Interviewer: The target is a bacterial cupin type-2 domain-containing protein: MEPHLFRIKPGGGSGASYSHEGEEFLHVLRGNFEIWLDAKEHYHLKPGDSLYFESSTPHRWKNPGRTQTWLLWINTPPTF

The starting antibody Fv, numbered sequentially along each chain, is: VH: QVQLVQSGAEVKKPGASVKVSCKASGYTFTDALNVWVRQAPGQGLEWMGDLNLEDGLKFYSENFKGRVTMTRDTSTSTVYMELSSLRSEDTAVYYCARASLDNEAAAHWGQGTLVTVSS VL: DIQMTQSPSSLSASVGDRVTITCQASQDITDYLSWYQQKPGKAPKLLIYYADSLEDGVPSRFSGSGSGQDYTLTISSLQPEDFATYYCLQGYGTRVTFGQGTKLEIK

The predicted pose of the binder on its target:
């Protein structure tokens, strides 16, 4: 399990949906974060929000705001 | 106390430029998104653009087709909005505002600057 | 470009009335919506951000609700100082759009 601080510029995102082995935990420290999970679940995460999901769920994400998003992202196993 | 104090009213001729200043106090200058909004007489609010005072990133409304320039002077805690190639339709009150870098909502506003463009 | 349509354009109401104002977005804006109050000759005042979060110092008679494309501002018991024009603002993406405004007249 490895924590990473991500800084995502406005409009930054994953692009297309992707999946891999493992588990994901997200926590928004600052800014805005939008994520789609392929059960048609669509989330706007705000500062203080967290999300857990299995990495095999297809997911895509972006910073839809006008400011930089700071995000704690934890994977197991590490993909990075 | 967060304060935004704007420069005084201006009268301009078509084709000129105007530069409105907005002096900030009562918070860390760079911990802000500086927003510019205008309002023509009897009309609604129109977003012009914003300048992130932390990283210098800018977003401008396409409605102004590159006529807007936003700049900052950190040493004087002042932001500027310059609108060029003025037309009579640019007659409006111009507001600066401070939005949080976290939620992008503008909780603090300047008093407004009336710019009148007349031939 | 995301368009915002406010309804109604204007309304009259009495002190103590419950008032609702709506905004409809042309696409899903996932709660990237704020509400502003503006009195004549004054700068706008932030009331609500993230669709339903009340700004500090705003009276609790103001509330926001909605999701997706449809959002509502509610004043539960109208006061004389609530005479104003109300604007919604969407901030999804890098382009910001105000609604056209709703003029609230008391009486």

Designer: All structures and effects on binding here are computational predictions, not measurements.

Interviewer: Does heavy p.Asp50Leu + p.Asp102Tyr + light p.Gly93Leu tend to improve or spoil binding?

Designer: Neither, in the prediction, so the starting design remains the baseline. Heavy Leu50 touches target Arg66 but cannot keep aspartate's salt bridge. Heavy Tyr102 turns a glancing contact into packing against target Arg30 and Pro47, and light Leu93 shifts a backbone hydrogen bond from target Pro64 to Arg66. Gains and losses may cancel.

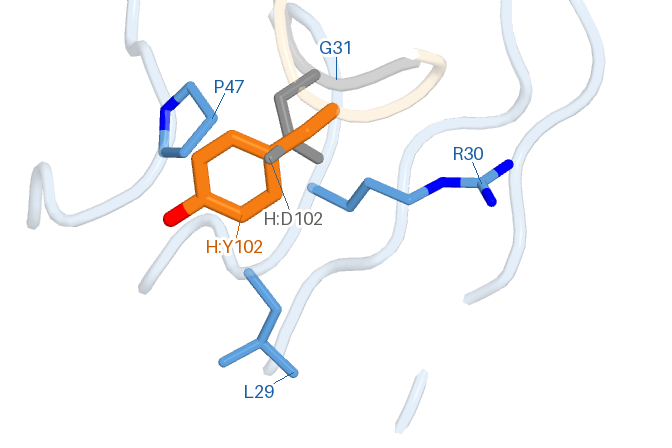
Heavy p.Asp102Tyr near target Arg30, Gly31 and Pro47, with the old side chain gray, the new one orange and the target blue. Dashes in these pictures mark polar contacts in a single prediction; the discussion ignores those that don't recur across predictions.

Interviewer: I need something at least as good as the baseline. Does heavy p.Leu57Ile + p.Phe59Lys + p.Leu101Ile clear that bar?

Designer: No, it is predicted to fall short. Heavy Ile57 only grazes target Pro10, and heavy Lys59 loses phenylalanine's contacts with target Pro10 and Arg66. Heavy Ile101 keeps leucine's contacts, so the lost hydrophobic cover over the proline is the likelier cause.

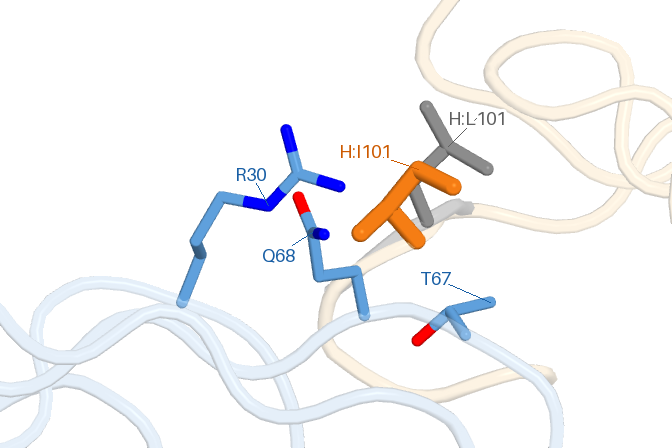
Heavy p.Leu101Ile near target Arg30 and Thr67.

Interviewer: What happens with heavy p.Phe59Leu + light p.Tyr92Asp + p.Gly93Ser?

Designer: Predicted binding deteriorates sharply. Heavy Leu59 no longer reaches target Pro10. Light Tyr92 hydrogen-bonds to target Glu34 and Lys62 and rests against Glu34 and Pro64, whereas aspartate offers only a salt bridge to that lysine. Light Ser93 keeps its backbone bond, which points suspicion at the missing aromatic rings.

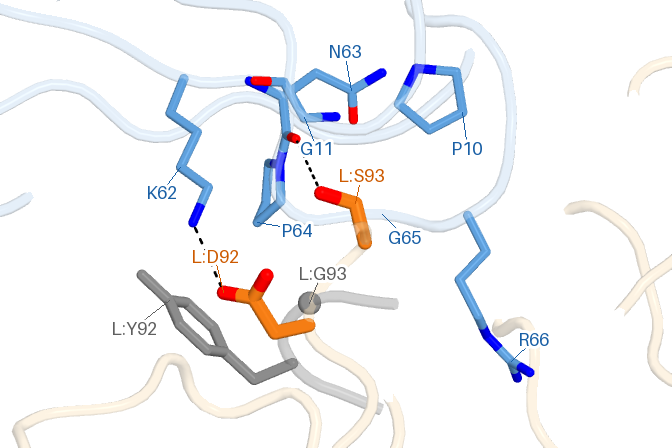
Light p.Gly93Ser + p.Tyr92Asp near target Lys62, Pro64 and Arg66.

Interviewer: Does heavy p.Asp102Asn + light p.Tyr32Asp + p.Tyr50Phe give better affinity than the baseline?

Designer: No, poorer predicted affinity. Heavy Asn102 settles against target Arg30, but light Asp32 gives up tyrosine's packing on target Asn32, His44 and Pro64, barely brushing the histidine. Light Phe50 lacks the hydroxyl to bond with target Asn32 and lies against Lys46 and Pro47. The light chain's thinner contact probably explains the drop.

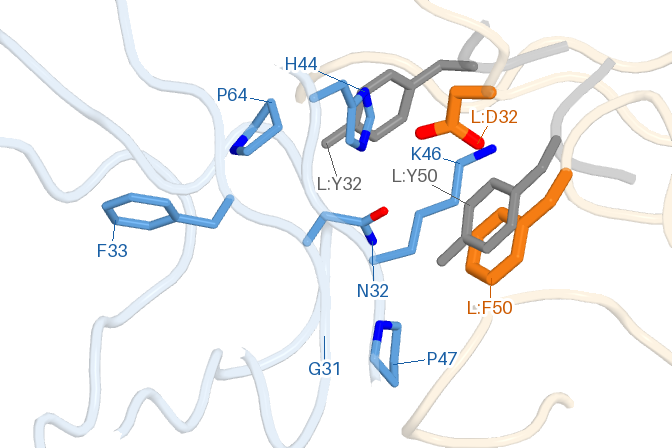
Light p.Tyr50Phe + p.Tyr32Asp near target Asn32, His44, Lys46 and Pro64.

Interviewer: Is heavy p.Leu101Ile + p.Glu104His + light p.Gly91Lys likely to help or hurt?

Designer: It is predicted to help, and this mutant becomes the baseline. Heavy His104 loses glutamate's salt bridge to target Arg66 and hydrogen bonds to Thr67, yet still lies along Gly65 to Thr67 and bonds to the Arg66 backbone. Light Lys91 adds packing on that arginine, while heavy Ile101 holds target Thr67 but leaves Arg30. Fit against this loop may matter more than charge, though no mutation can be credited alone.

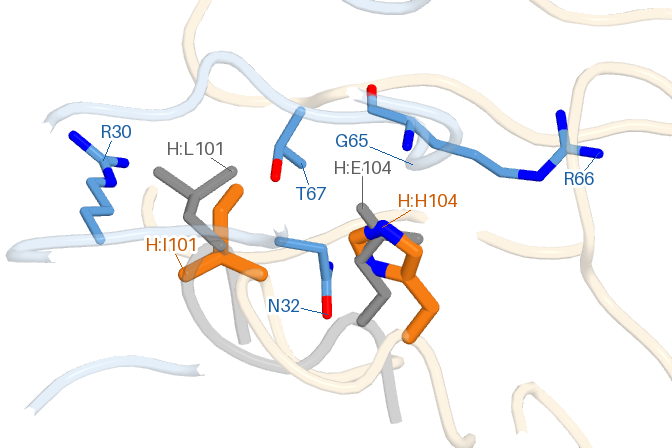
Heavy p.Glu104His + p.Leu101Ile near target Arg30, Gly65, Arg66 and Thr67.

Interviewer: Does heavy p.Ile101Leu + light p.Tyr50Glu + p.Thr94Asp at least match the new baseline?

Designer: No, it is predicted to fall far short, with no reliable bound structure. In the baseline, light Tyr50 bonds to target Asn32 and lies against His44 and Lys46, while light Thr94 has a backbone bond to target Arg66. Glutamate may be a poor substitute for that broad ring, but there are no new contacts to check.

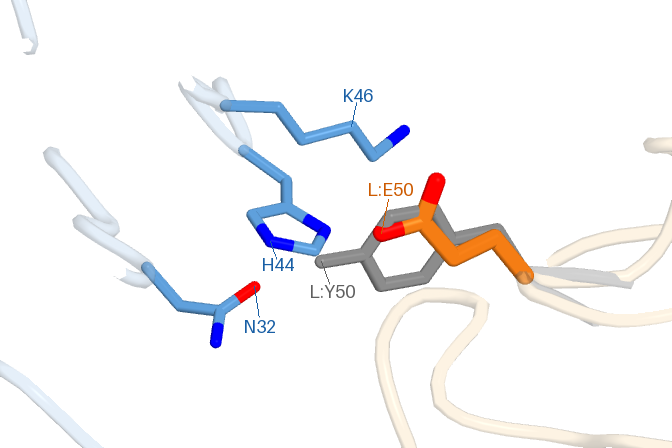
Light p.Tyr50Glu, laid onto the baseline's pose, near target Asn32, His44 and Lys46.

Interviewer: How does binding respond to heavy p.Glu54Asp + p.Ile101Leu + p.His104Asp?

Designer: It is expected to deteriorate badly. Heavy Asp54 loses glutamate's salt bridge to target Arg30, although heavy Asp102 picks one up. Heavy Leu101 touches target Arg30 but drops the backbone bond to Thr67. Heavy Asp104 pairs with target Arg66 yet abandons histidine's packing along the loop, suggesting that charge alone is insufficient there.

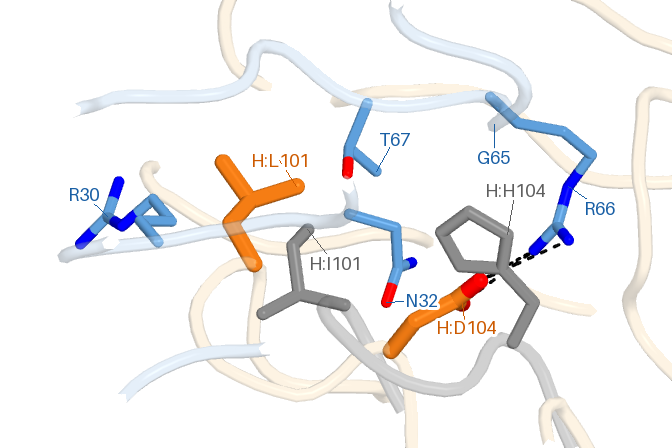
Heavy p.His104Asp + p.Ile101Leu near target Arg30, Gly65, Arg66 and Thr67.

Interviewer: Does light p.Tyr32Asn + p.Tyr92Trp + p.Gly93Arg raise affinity?

Designer: No, predicted affinity is far poorer, and the complex cannot be modelled with confidence. Asparagine may be too small to cover target His44 and Pro64 as light Tyr32 does. Tryptophan lacks the hydroxyl that light Tyr92 offers target Lys62, and light Arg93 adds bulk and like charge where glycine's backbone meets target Arg66. Any of these could contribute.

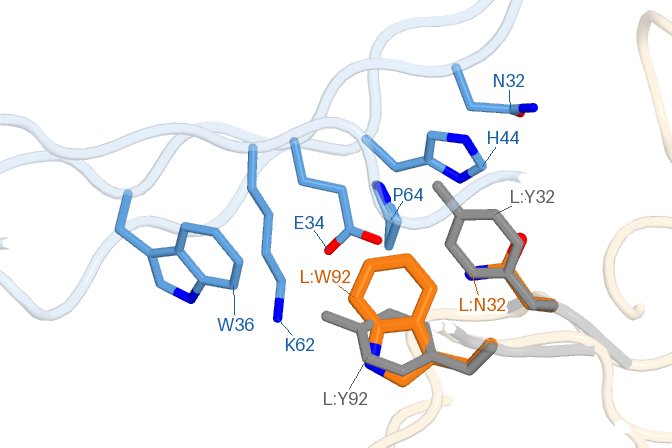
Light p.Tyr32Asn + p.Tyr92Trp, laid onto the baseline's pose, near target Glu34, His44, Lys62 and Pro64.

Interviewer: Would heavy p.Ile101Leu + light p.Thr30Ser + p.Tyr32Met tend to improve binding or spoil it?

Designer: The prediction is an improvement, and all three mutations carry forward. Light Met32 gives up tyrosine's hydrogen bonds but preserves packing on target His44 and Pro64, which aspartate there does not. Light Ser30 keeps threonine's bond to target Glu34 and adds bonds to His44. Heavy Leu101 holds target Thr67 just as isoleucine does. Plausibly, methionine supplies the packing while serine handles the polar partners.

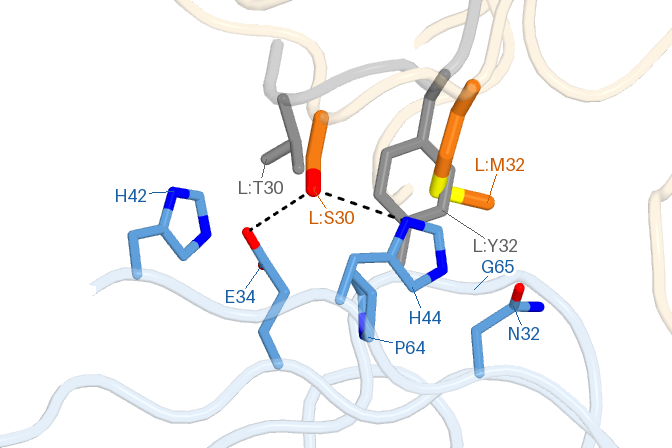
Light p.Tyr32Met + p.Thr30Ser near target Glu34, His42, His44 and Pro64.

Interviewer: Is heavy p.Asp50Tyr + p.Leu101Ile + light p.Gly93Tyr at least as good as that baseline?

Designer: No, it is predicted to be much worse and yields no trustworthy pose. Tyrosine cannot make heavy Asp50's salt bridge to target Arg66, and light Gly93 sits backbone to backbone with target Pro64. Leucines at both positions are tolerated in the first mutant, so the larger rings may be crowding the loop.

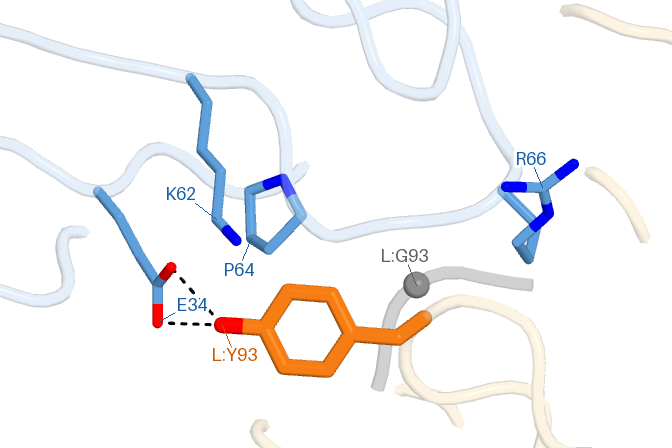
Light p.Gly93Tyr near target Lys62, Pro64 and Arg66.

Interviewer: What happens when the binder carries heavy p.Glu54Trp + light p.Lys91Gly + p.Thr94Asp?

Designer: Predicted binding improves, making this the baseline. Restoring light Gly91 removes a positive charge beside target Arg66 and allows a backbone bond to it, which may be the benefit. Light Asp94 loses threonine's backbone bond and only skims that arginine. Heavy Trp54 makes no lasting contact, but heavy Asp31 and Asp102 take over from glutamate in pairing with target Arg30.

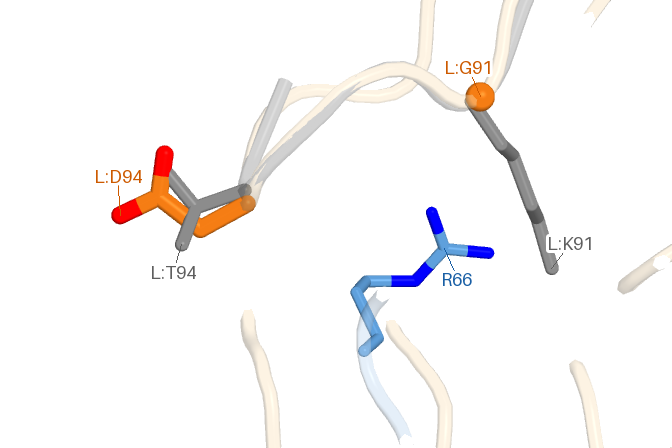
Light p.Lys91Gly + p.Thr94Asp near target Arg66.

Interviewer: Does heavy p.Phe59Leu + light p.Tyr50Arg + p.Asp94Tyr give better affinity?

Designer: No, computed affinity is much poorer, with no dependable placement on the target. The mutant removes heavy Phe59's ring from target Pro10 and Arg66, and replaces light Tyr50 with a positive charge that target Lys46 could repel. Light Asp94 has little contact to lose, though a tyrosine's bulk might also interfere.

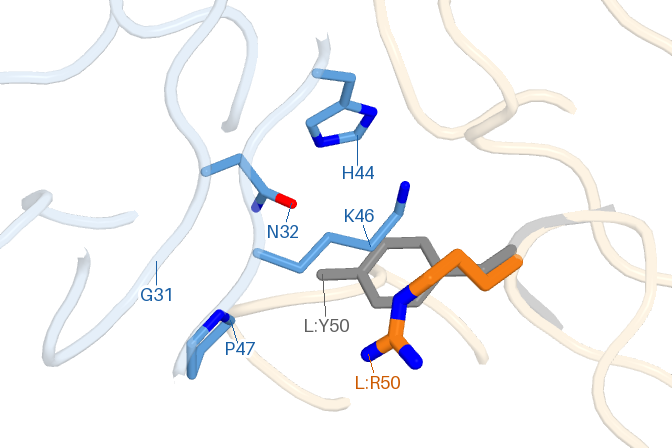
Light p.Tyr50Arg, laid onto the baseline's pose, near target Asn32, His44 and Lys46.

Interviewer: Does heavy p.Leu57Phe + light p.Tyr50Phe + p.Val96Thr tend to strengthen or weaken binding?

Designer: It weakens predicted binding greatly. Heavy Phe57 still covers target Pro10, and light Thr96 swaps packing on target Arg66 for a hydrogen bond. Light Phe50 keeps target Lys46 but loses Asn32 and His44. Heavy Leu33 and His104 also slip off target Thr67, so these modest changes may unsettle the wider interface.

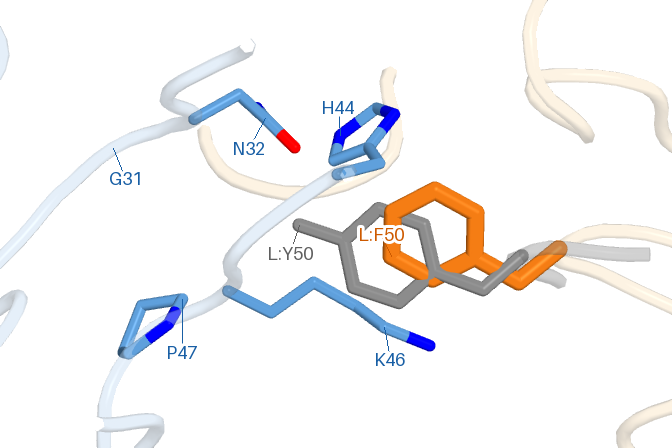
Light p.Tyr50Phe near target Asn32, His44 and Lys46.

Interviewer: Does light p.Tyr50Leu + p.Tyr92Lys + p.Asp94Gly match the baseline or better?

Designer: No, the prediction puts it far below. Of tyrosine's partners, light Leu50 retains only target Lys46. Light Lys92 loses the hold on target Glu34 and Lys62 and scarcely reaches Pro64. Position 94 remains marginal as glycine, so the lost tyrosines are the likely cause.

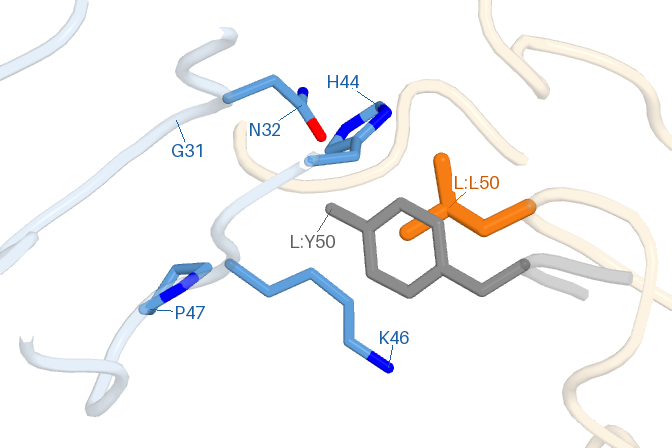
Light p.Tyr50Leu near target Asn32, His44 and Lys46.

Interviewer: What does light p.Asp31Tyr + p.Tyr50Asp + p.Tyr92Gly do to binding?

Designer: Predicted binding deteriorates severely, and no convincing complex emerges. The mutant removes the charge that pairs light Asp31 with target Lys46, along with both tyrosines that span target Asn32, Glu34, His44 and Lys62. An aspartate at light 50, though near the target's Lys46, apparently cannot compensate.

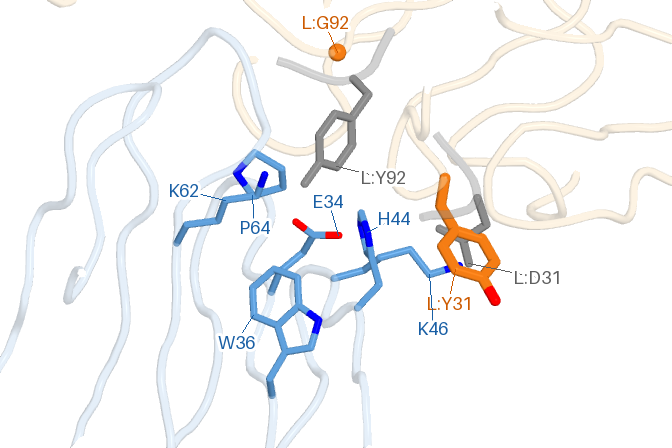
Light p.Tyr92Gly + p.Asp31Tyr, laid onto the baseline's pose, near target Glu34, Lys46, Lys62 and Pro64.

Interviewer: Which design comes out best overall?

Designer: The one carrying heavy p.Glu54Trp + p.Glu104His + light p.Thr30Ser + p.Tyr32Met + p.Thr94Asp relative to the start. It is predicted to bind far better than the starting design, with a confidently modelled interface.

Its sequence is: VH: QVQLVQSGAEVKKPGASVKVSCKASGYTFTDALNVWVRQAPGQGLEWMGDLNLWDGLKFYSENFKGRVTMTRDTSTSTVYMELSSLRSEDTAVYYCARASLDNHAAAHWGQGTLVTVSS VL: DIQMTQSPSSLSASVGDRVTITCQASQDISDMLSWYQQKPGKAPKLLIYYADSLEDGVPSRFSGSGSGQDYTLTISSLQPEDFATYYCLQGYGDRVTFGQGTKLEIK

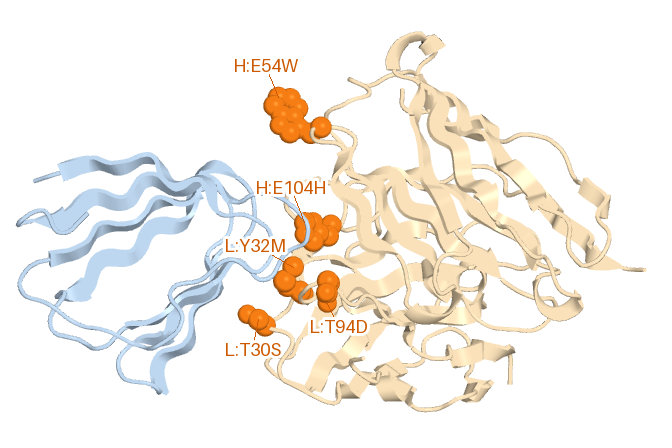
The final complex, with the target pale blue, the binder pale orange and side chains that differ from the start as orange spheres.

Interviewer: What does this target want from a binder?

Designer: The predictions favor a close fit around the target's Pro64 to Thr67 loop: histidine at heavy 104, leucine or isoleucine at heavy 101, and glycines at light 91 and 93 whose backbones bond to it. They favor hydrophobic cover on target Pro10 from heavy Leu57 and Phe59, and on target His44 and Pro64 from light Met32, with light Ser30 bonding alongside.

Light Tyr50 and Tyr92 each supply packing and hydrogen bonds, and every mutant replacing either fares worse, though always with other mutations present. Aspartates suit the target's positive residues: heavy 31 and 102 for Arg30, heavy 50 for Arg66, and light 31 for Lys46.

The predictions argue against trading a well-packed side chain for a lone salt bridge, putting short polar residues at light 32, or crowding target Arg66 with large rings at heavy 50 and light 93.